# Shaping a nanobody against Shewanella FliT

An aspartate on a loop stands out at this site, offering a negative charge between helices that mix hydrophobic and polar side chains. It belongs to our target, FliT from Shewanella, the flagellar biosynthesis chaperone for FliD.

Target sequence: MDTNLETTNAKIEDLLNQIEQTAAENDDSDKLVLLLLDSIRERQISIDSMINDAVDDTFAPSLSKQLKLTESFSRRASQIMSHRQNLLNLKRTHQRQVKVYQNIDANR

Starting nanobody (VHH): QVQLQESGGGLVQPGGSLRLSCAASGFVSSILLMRWYRQAPGEEREFVAFIILSIGHTNYADSVKGRFTISRDNGKNTLYLQMNSLKPEDTAVYFCVAVDEAGNSSWGQGTQVTVSS

In silico complex, binder last:
Amino acid sequence: MDTNLETTNAKIEDLLNQIEQTAAENDDSDKLVLLLLDSIRERQISIDSMINDAVDDTFAPSLSKQLKLTESFSRRASQIMSHRQNLLNLKRTHQRQVKVYQNIDANR
Amino acid sequence: QVQLQESGGGLVQPGGSLRLSCAASGFVSSILLMRWYRQAPGEEREFVAFIILSIGHTNYADSVKGRFTISRDNGKNTLYLQMNSLKPEDTAVYFCVAVDEAGNSSWGQGTQVTVSS
């Protein structure tokens, strides 16, 4: 069993739980998302190595477990990123409206 | 269990193409990955390619990269091996293998591919 991979899995789970419980507008949420993305990158390196060794049937149960976990992590991370993108789009729309009116006022 | 039936082998000239099929039946829902192996007379069995079914990831032996393509038809539980630019060295019996989530392997009977002028 790869203890580095299981440690990374536990870290990702903890980060996902914290982000899901924290308002997306909170500055602490930004830091947690950056840590999550770094941890997902580290995990993917380990998963790619396991996939390259998939010619060894003894890894099949571990690989199956990890692929199911990858799907779960990916779904949860996608929900988080989609929510944060929606908030950003709303802010950009408001900024464009304010900038248009500021330009009109400045020319007067 | 899983039963595998290969087809599509035959005689082909160097530079030609051939498409192998492997039909899987039985308890197919637990299959994690499928592989192609080949064995030439007097030689050990050689890995050719595999695909991890849930994610579509493929891997190939160096000797076949760029010439062979593994794929599947999800609706029919059929694995394919498209073999292009065939060489006499590709002459072998080709075996389809299914590996389940527990690591158990099921093997087909094999199909002969002969590349000769």
């Amino acid at each position: 069993m790869d203890t580095n991979l299981e440690t990374t899995n536990a870290k990702i789970e903890d980060l996902l739980n914290q982000i899901e419980q924290t308002a997306a507008e909170n500055d602490d949420s930004d830091k947690l998302v950056l840590l999550l993305l770094d941890s997902i990158r580290e995990r993917q390196i380990s998963i790619d190595s396991m996939i390259n060794d998939a010619v060894d049937d003894t890894f099949a149960p571990s690989l199956s477990k990890q692929l199911k976990l990858t799907e779960s992590f990916s779904r949860r991370a996608s929900q988080i990123m989609s929510h944060r993108q929606n908030l950003l789009n709303l802010k950009r729309t408001h900024q464009r409206q304010v900038k248009v009116y500021q330009n009109i006022d400045a020319n007067r | 269990q899983v039963q595998l039936q290969e087809s599509g082998g035959g005689l082909v000239q160097p530079g030609g193409s051939l498409r192998l099929s492997c039909a899987a039946s039985g308890f197919v829902s637990s299959i994690l990955l499928m592989r192609w192996y080949r064995q030439a007379p007097g030689e050990e069995r050689e890995f050719v390619a595999f695909i991890i079914l849930s994610i579509g990831h493929t891997n190939y032996a160096d000797s076949v990269k760029g010439r062979f393509t593994i794929s599947r038809d999800n609706g029919k539980n059929t694995l394919y091996l498209q073999m292009n630019s065939l060489k006499p060295e590709d002459t072998a019996v080709y075996f389809c293998v299914a590996v389940d989530e527990a690591g158990n392997s099921s093997w087909g009977q094999g199909t002969q591919v002969t590349v000769s002028s």

Every structure and every shift in binding described here comes from computation, not experiment. Each mutant is made from the baseline, the best design so far, and compared with it. Edits are always in the nanobody, which is numbered sequentially rather than by an antibody scheme.

## 1. L33S, V99P, E101R, G103R

Leu33 in CDR1 grazes the target's Ala54. In CDR3, Val99 rests on the target's Asp57, Glu101 pairs with its Lys68, and Gly103 skims Asp57, Ala60 and Pro61.

The mutant is predicted to bind far more weakly, and no reliable pose emerges. Arginine facing Lys68 could be repelled, but any of the edits may be responsible.

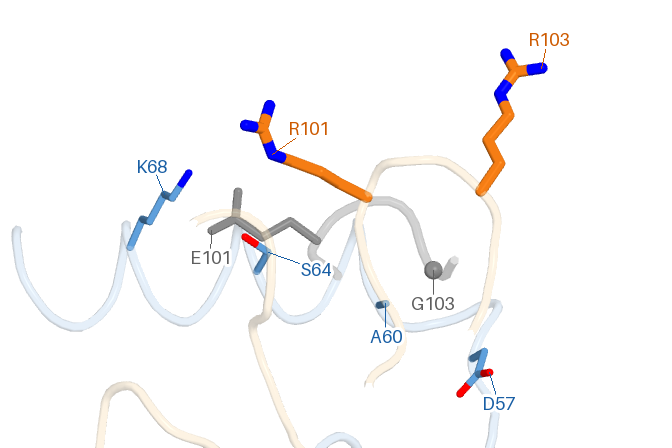
E101R and G103R, laid onto the baseline pose near Asp57, Ser64 and Lys68, with old side chains gray, new ones orange and target residues blue. Dashes in these pictures mark polar contacts in a single prediction; the text follows the consensus of the predictions, so the two can differ.

## 2. S54R

Ser54 in CDR2 lightly brushes the target's Leu67.

Predicted binding is essentially unchanged, so the baseline stands. The arginine lies against Leu67 and forms a salt bridge with Glu71, perhaps earning only enough to pay for desolvating and ordering a long side chain.

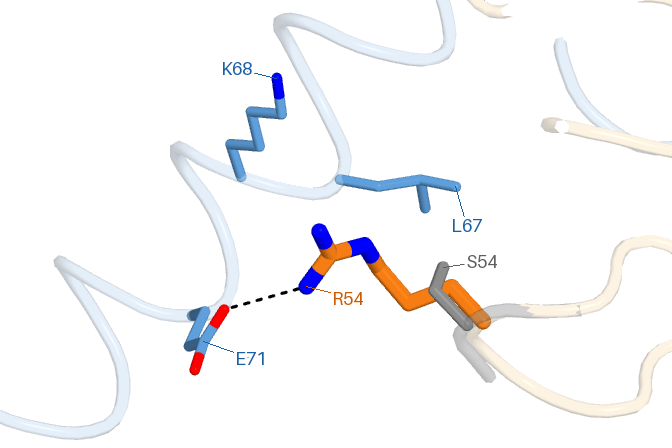
S54R beside the target's Leu67, Lys68 and Glu71.

## 3. L32Y, R35K, A102Y

Leu32 in CDR1 nestles against the target's Ala60, Leu63 and Ser64. Arg35 pairs with its Asp57 and hydrogen-bonds to the backbone of Ala54 and Val55, while Ala102 grazes Ala60 and Pro61.

The combination is computed to be strongly unfavorable and cannot be placed with confidence. The tyrosines may be too bulky to lie against this helix.

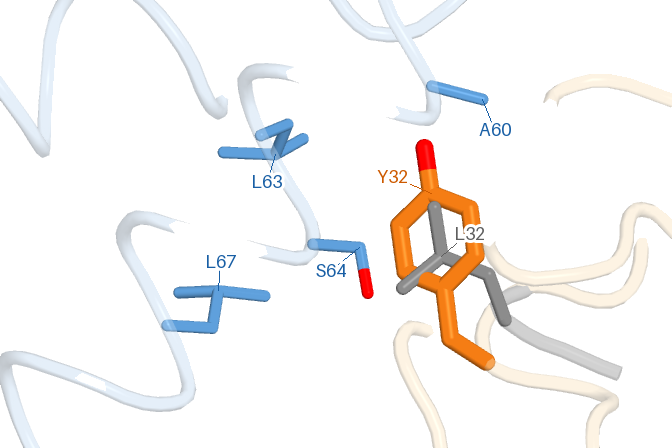
L32Y with the target's Ala60, Leu63 and Ser64.

## 4. F50M, I52F, E101V, S105Y

In CDR2, Phe50 covers the target's Ala54 and Val55, and Ile52 meets its Ile51. Glu101 pairs with the target's Lys68, and Ser105 hydrogen-bonds to its Asp57.

Much weaker binding is predicted, with no dependable pose. Polar contacts are put at risk just as the hydrophobic surface is reshaped, and the effects cannot be separated.

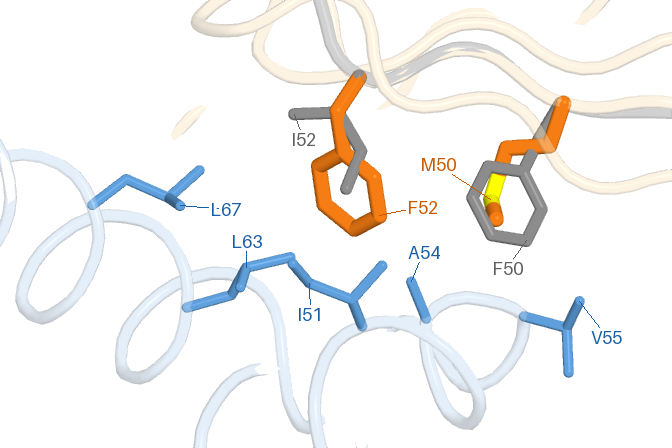
I52F and F50M, laid onto the baseline pose by the target's Ile51, Ala54 and Val55.

## 5. G103N

Gly103 makes only glancing contact with the target's Asp57, Ala60 and Pro61.

This single edit is computed to be unfavorable and leaves the pose uncertain. There may be little room for a side chain, or CDR3 may need a backbone conformation that glycine adopts most easily.

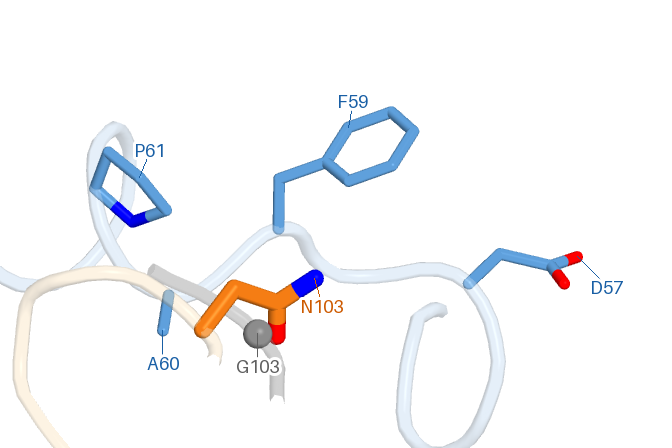
G103N near the target's Asp57, Ala60 and Pro61.

## 6. S30D

Ser30 in CDR1 has no lasting contact with the target.

The edit is computed to be neutral and is not kept. Aspartate finds no partner either, which probably explains why its charge matters so little.

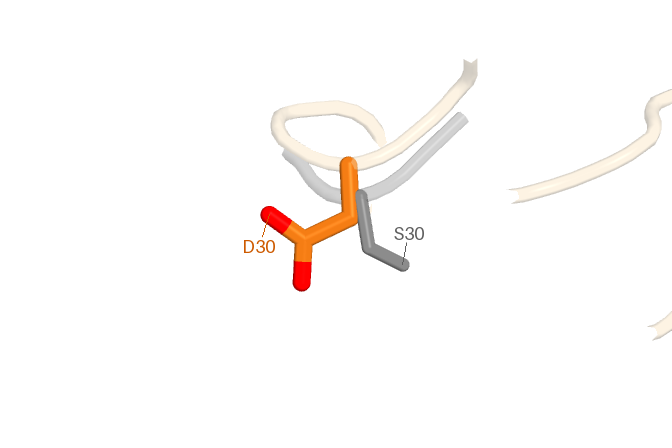
S30D, with no target residue close enough to be drawn.

## 7. R35K, S54R, D100T

Arg35 engages the target's Asp57 and the backbone of Ala54 and Val55. Ser54 brushes the target's Leu67, and Asp100 in CDR3 its Ala60.

This mutant is predicted to bind more tightly and becomes the baseline. Lys35 keeps the Asp57 salt bridge and the Val55 backbone bond. Arg54 pairs with Glu71, despite the like charge of Lys68 nearby, and Thr100 still only grazes Ala60. Since S54R alone was neutral, the other edits probably contribute, possibly by removing a negative charge facing an acidic target.

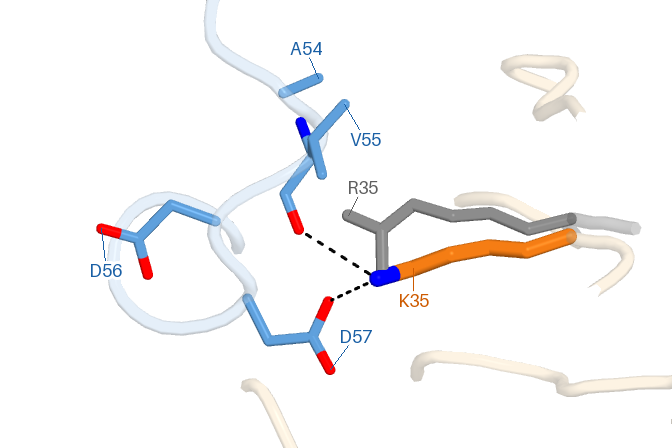
R35K beside the target's Ala54, Val55 and Asp57.

## 8. K35R, F50Y, I52L, A102S

Lys35 pairs with the target's Asp57. Phe50 covers its Ala54 and Val55, Ile52 meets its Ile51, and Ala102 skims its Pro61.

The set is computed to be favorable and is carried forward. Arg35 retains the salt bridge, Tyr50 lies on Ile51 and hydrogen-bonds to Asp48, Leu52 spans Ile51 and Leu67, and Ser102 remains peripheral.

The wider interface shifts too. The nanobody's Leu33 gains Phe59, its Ile55 gains Thr70, and its His57 leaves Ile51 and bonds to Gln44. Its Phe47 loses Val55, and its Glu101 loses Lys68. A better fit along the helices may explain the gain, though no edit is isolated.

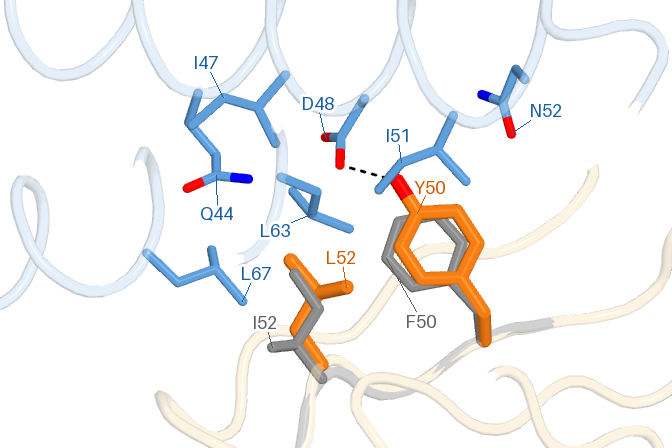
I52L and F50Y near the target's Asp48, Ile51 and Leu67, with the old binder laid onto the new pose.

## 9. H57F, S102Q, G103E

His57 in CDR2 hydrogen-bonds to the target's Gln44 and Asp48. Ser102 and Gly103 both skim its Ala60.

Predicted binding becomes far weaker. Phe57 touches Gln44 but cannot make histidine's hydrogen bonds, and Gln102 has no stable contact. Glu103 presses on the target's Asp57 and Pro61, while Arg35 loses its salt bridge. Lost polar bonds and neighboring negative charges are both plausible causes.

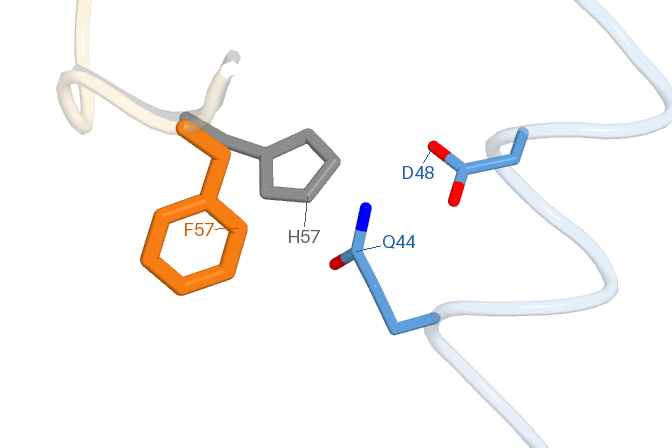
H57F with the target's Gln44 and Asp48.

## 10. L33K, N59G, E101I, G103V

Leu33 sits against the target's Phe59, and Asn59 in CDR2 against its Asp48. Glu101 and Gly103 lightly touch the region around its Ala60.

These edits are computed to be highly unfavorable, yielding no trustworthy pose. Lysine puts a charge into a hydrophobic contact and valine may crowd CDR3, but neither is tested alone.

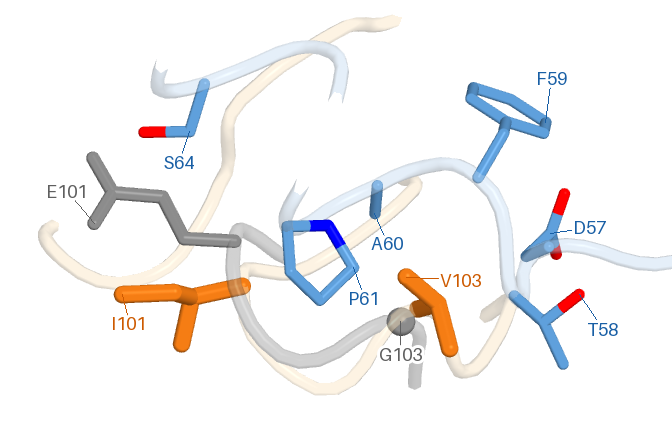
G103V and E101I, laid onto the baseline pose near the target's Asp57, Ala60 and Ser64.

## 11. Y50F, R54S, E101D, N104R

Tyr50 bonds to the target's Asp48, and Arg54 pairs with its Glu71. Glu101 grazes its Ala60, Pro61 and Ser64, while Asn104 in CDR3 makes no regular contact.

The mutant is predicted to bind much more weakly. Asp101 and Arg104 change no contacts, but Phe50 loses the hydrogen bond, Ser54 loses the salt bridge, and Ile55 leaves Leu67 and Thr70. A loosened CDR2 is the likely cause.

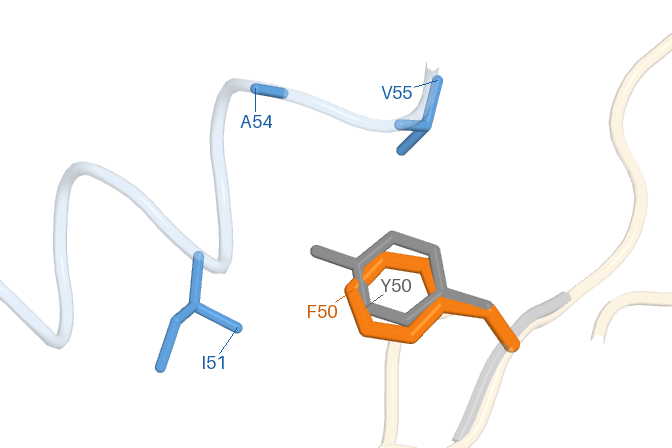
Y50F near the target's Ile51, Ala54 and Val55, with the old binder laid onto the new pose.

## 12. T100A, E101Y, G103L

These CDR3 residues all graze the target's Ala60, and Gly103 also skims its Asp57.

The result is computed to be very unfavorable, with no convincing pose. As mutant 5 suggests, a light contact need not mean spare room for a larger side chain.

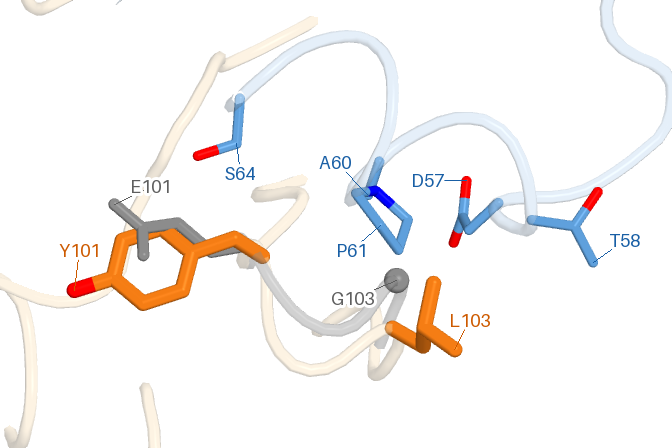
G103L and E101Y beside the target's Asp57, Ala60 and Pro61.

## 13. L32F, L33H, G103Y, S105V

Leu32 rests on the target's Ala60, Leu63 and Ser64, and Leu33 on its Phe59. Gly103 skims its Asp57, to which Ser105 hydrogen-bonds.

Far weaker binding is predicted, and the complex cannot be modelled confidently. The new rings may crowd the interface, and valine lacks serine's hydroxyl.

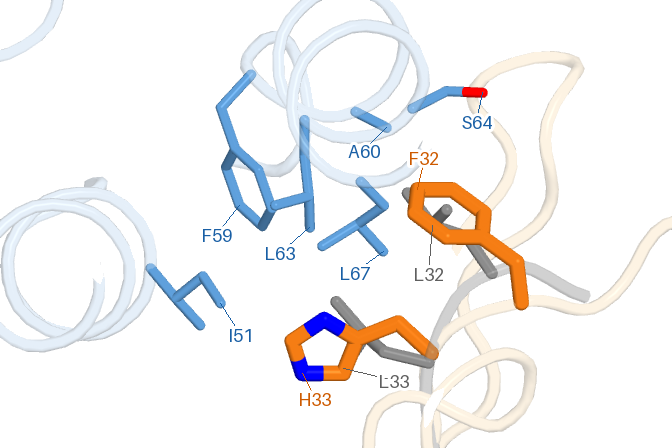
L32F and L33H, laid onto the baseline pose near the target's Phe59, Ala60 and Leu63.

## 14. Y50F, R54S, H57K, T100D

Tyr50 and His57 both bond to the target's Asp48, with His57 also reaching Gln44. Arg54 pairs with its Glu71, and Thr100 grazes its Ala60.

Together the edits are computed to be strongly unfavorable. Phe50 and Lys57 lie on Ile51, Ser54 merely brushes Leu67, and Asp100 still grazes Ala60. Leu33 and Ile55 lose their packing, though Glu101 regains Lys68. As in mutant 11, the loss of CDR2's polar contacts probably dominates.

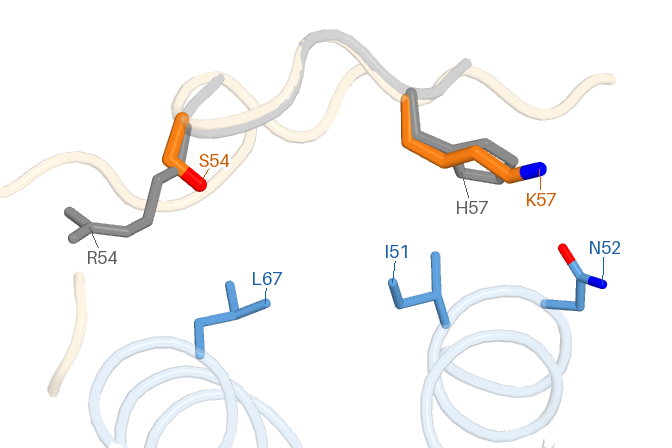
H57K and R54S near the target's Ile51, Asn52 and Leu67, with the old binder laid onto the new pose.

## 15. L52I, V99A, S102L

Leu52 spans the target's Ile51 and Leu67. Val99 rests on its Asp57, and Ser102 skims its Ala60 and Pro61.

This mutant is predicted to bind more weakly. Ile52 keeps the same partners, but Ala99 hardly reaches Asp57 and Leu102 only grazes Pro61. Thinner packing at position 99 may be the cost.

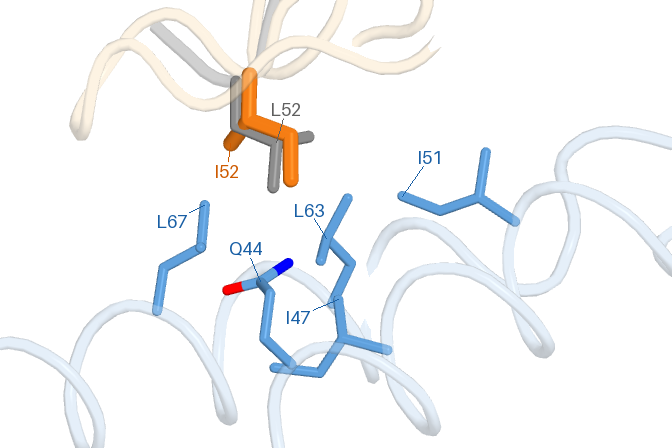
L52I with the target's Ile51, Leu63 and Leu67.

## 16. G56N

Gly56 in CDR2 has no persistent contact with the target.

Tighter binding is predicted, and this mutant becomes the baseline. Asn56 makes no lasting contact either, so contacts do not explain the gain. It might steady the loop between Ile55 and His57.

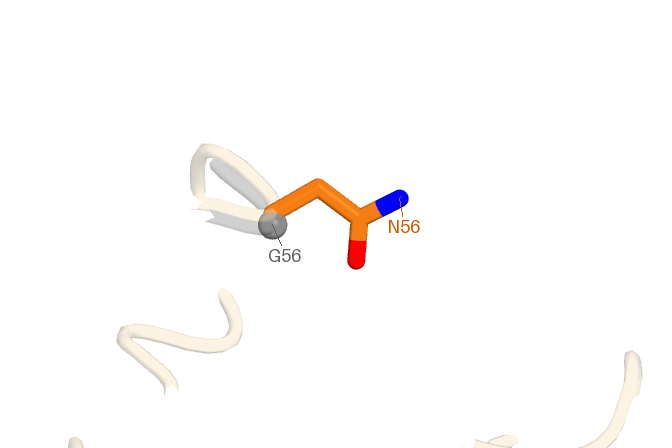
G56N, with no target residue near enough to be drawn.

## 17. N104R

Asn104 does not consistently touch the target.

Predicted binding stays about level, and the edit is dropped. Arginine also stays clear of the target, suggesting that the other edits caused the loss in mutant 11.

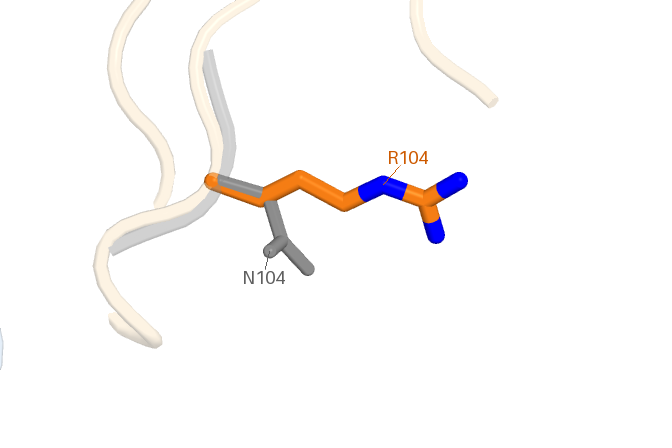
N104R, with no target residue within drawing range.

## 18. L32T, N59G, E101N

Leu32 lies against the target's Ala60, Leu63 and Ser64. Asn59 now only brushes its Asp48 and Asn52, and Glu101 grazes its Ala60, Pro61 and Ser64.

The mutant is computed to be markedly unfavorable and has no reliable pose. Threonine may be too short and polar to replace leucine, though the other edits could share the blame.

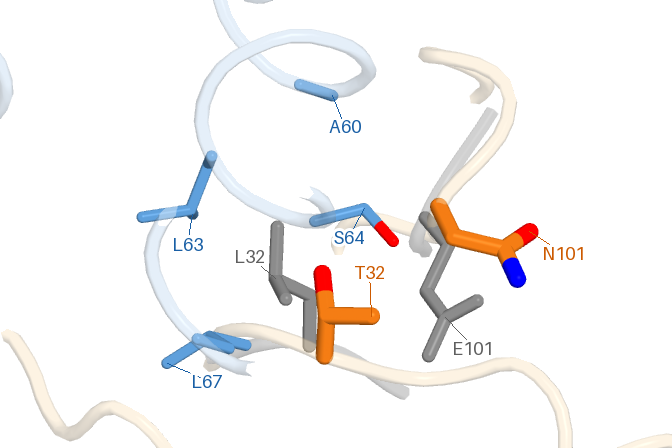
L32T and E101N near the target's Ala60, Leu63 and Ser64.

## What this target wants from a binder

The best design is mutant 16, which differs from the start by F50Y, I52L, S54R, G56N, D100T and A102S. It is predicted to bind far more tightly, with moderate confidence in the modelled interface.

Final sequence: QVQLQESGGGLVQPGGSLRLSCAASGFVSSILLMRWYRQAPGEEREFVAYILLRINHTNYADSVKGRFTISRDNGKNTLYLQMNSLKPEDTAVYFCVAVTESGNSSWGQGTQVTVSS

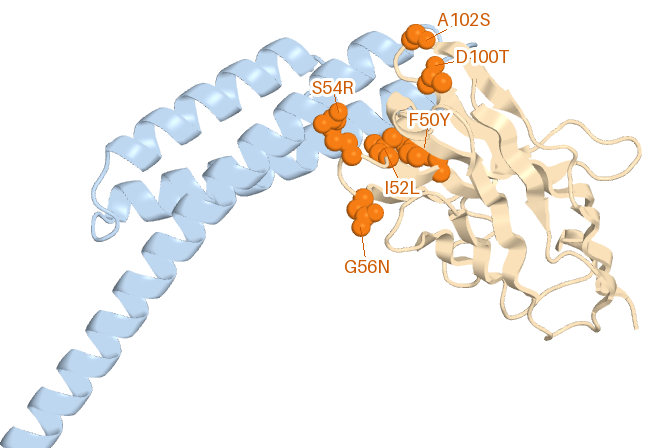
The final complex, with the target pale blue, the binder pale orange and side chains that differ from the start as orange spheres.

The predictions favor a hydrophobic center of aliphatic side chains. The nanobody's Leu32 and Leu33 cover the target's Phe59, Ala60 and Leu63, while its Leu52 and Ile55 cover Ile51, Leu67 and Thr70.

Around that center, they favor matched polar partners. The target's Asp57 takes a positive side chain at position 35, a hydroxyl from Ser105 and packing from Val99. Its Asp48 and Gln44 are met by the hydrogen-bonding rings of Tyr50 and His57, and its Glu71 by Arg54. Most of these preferences are inferred from grouped edits, and Arg54 alone brought no predicted gain. Asn56 helps without an evident contact.

The predictions argue against stripping CDR2 of its polar contacts or replacing Leu32 and Leu33. They most consistently favor keeping Gly103, since every mutant with a side chain there is computed to be unfavorable.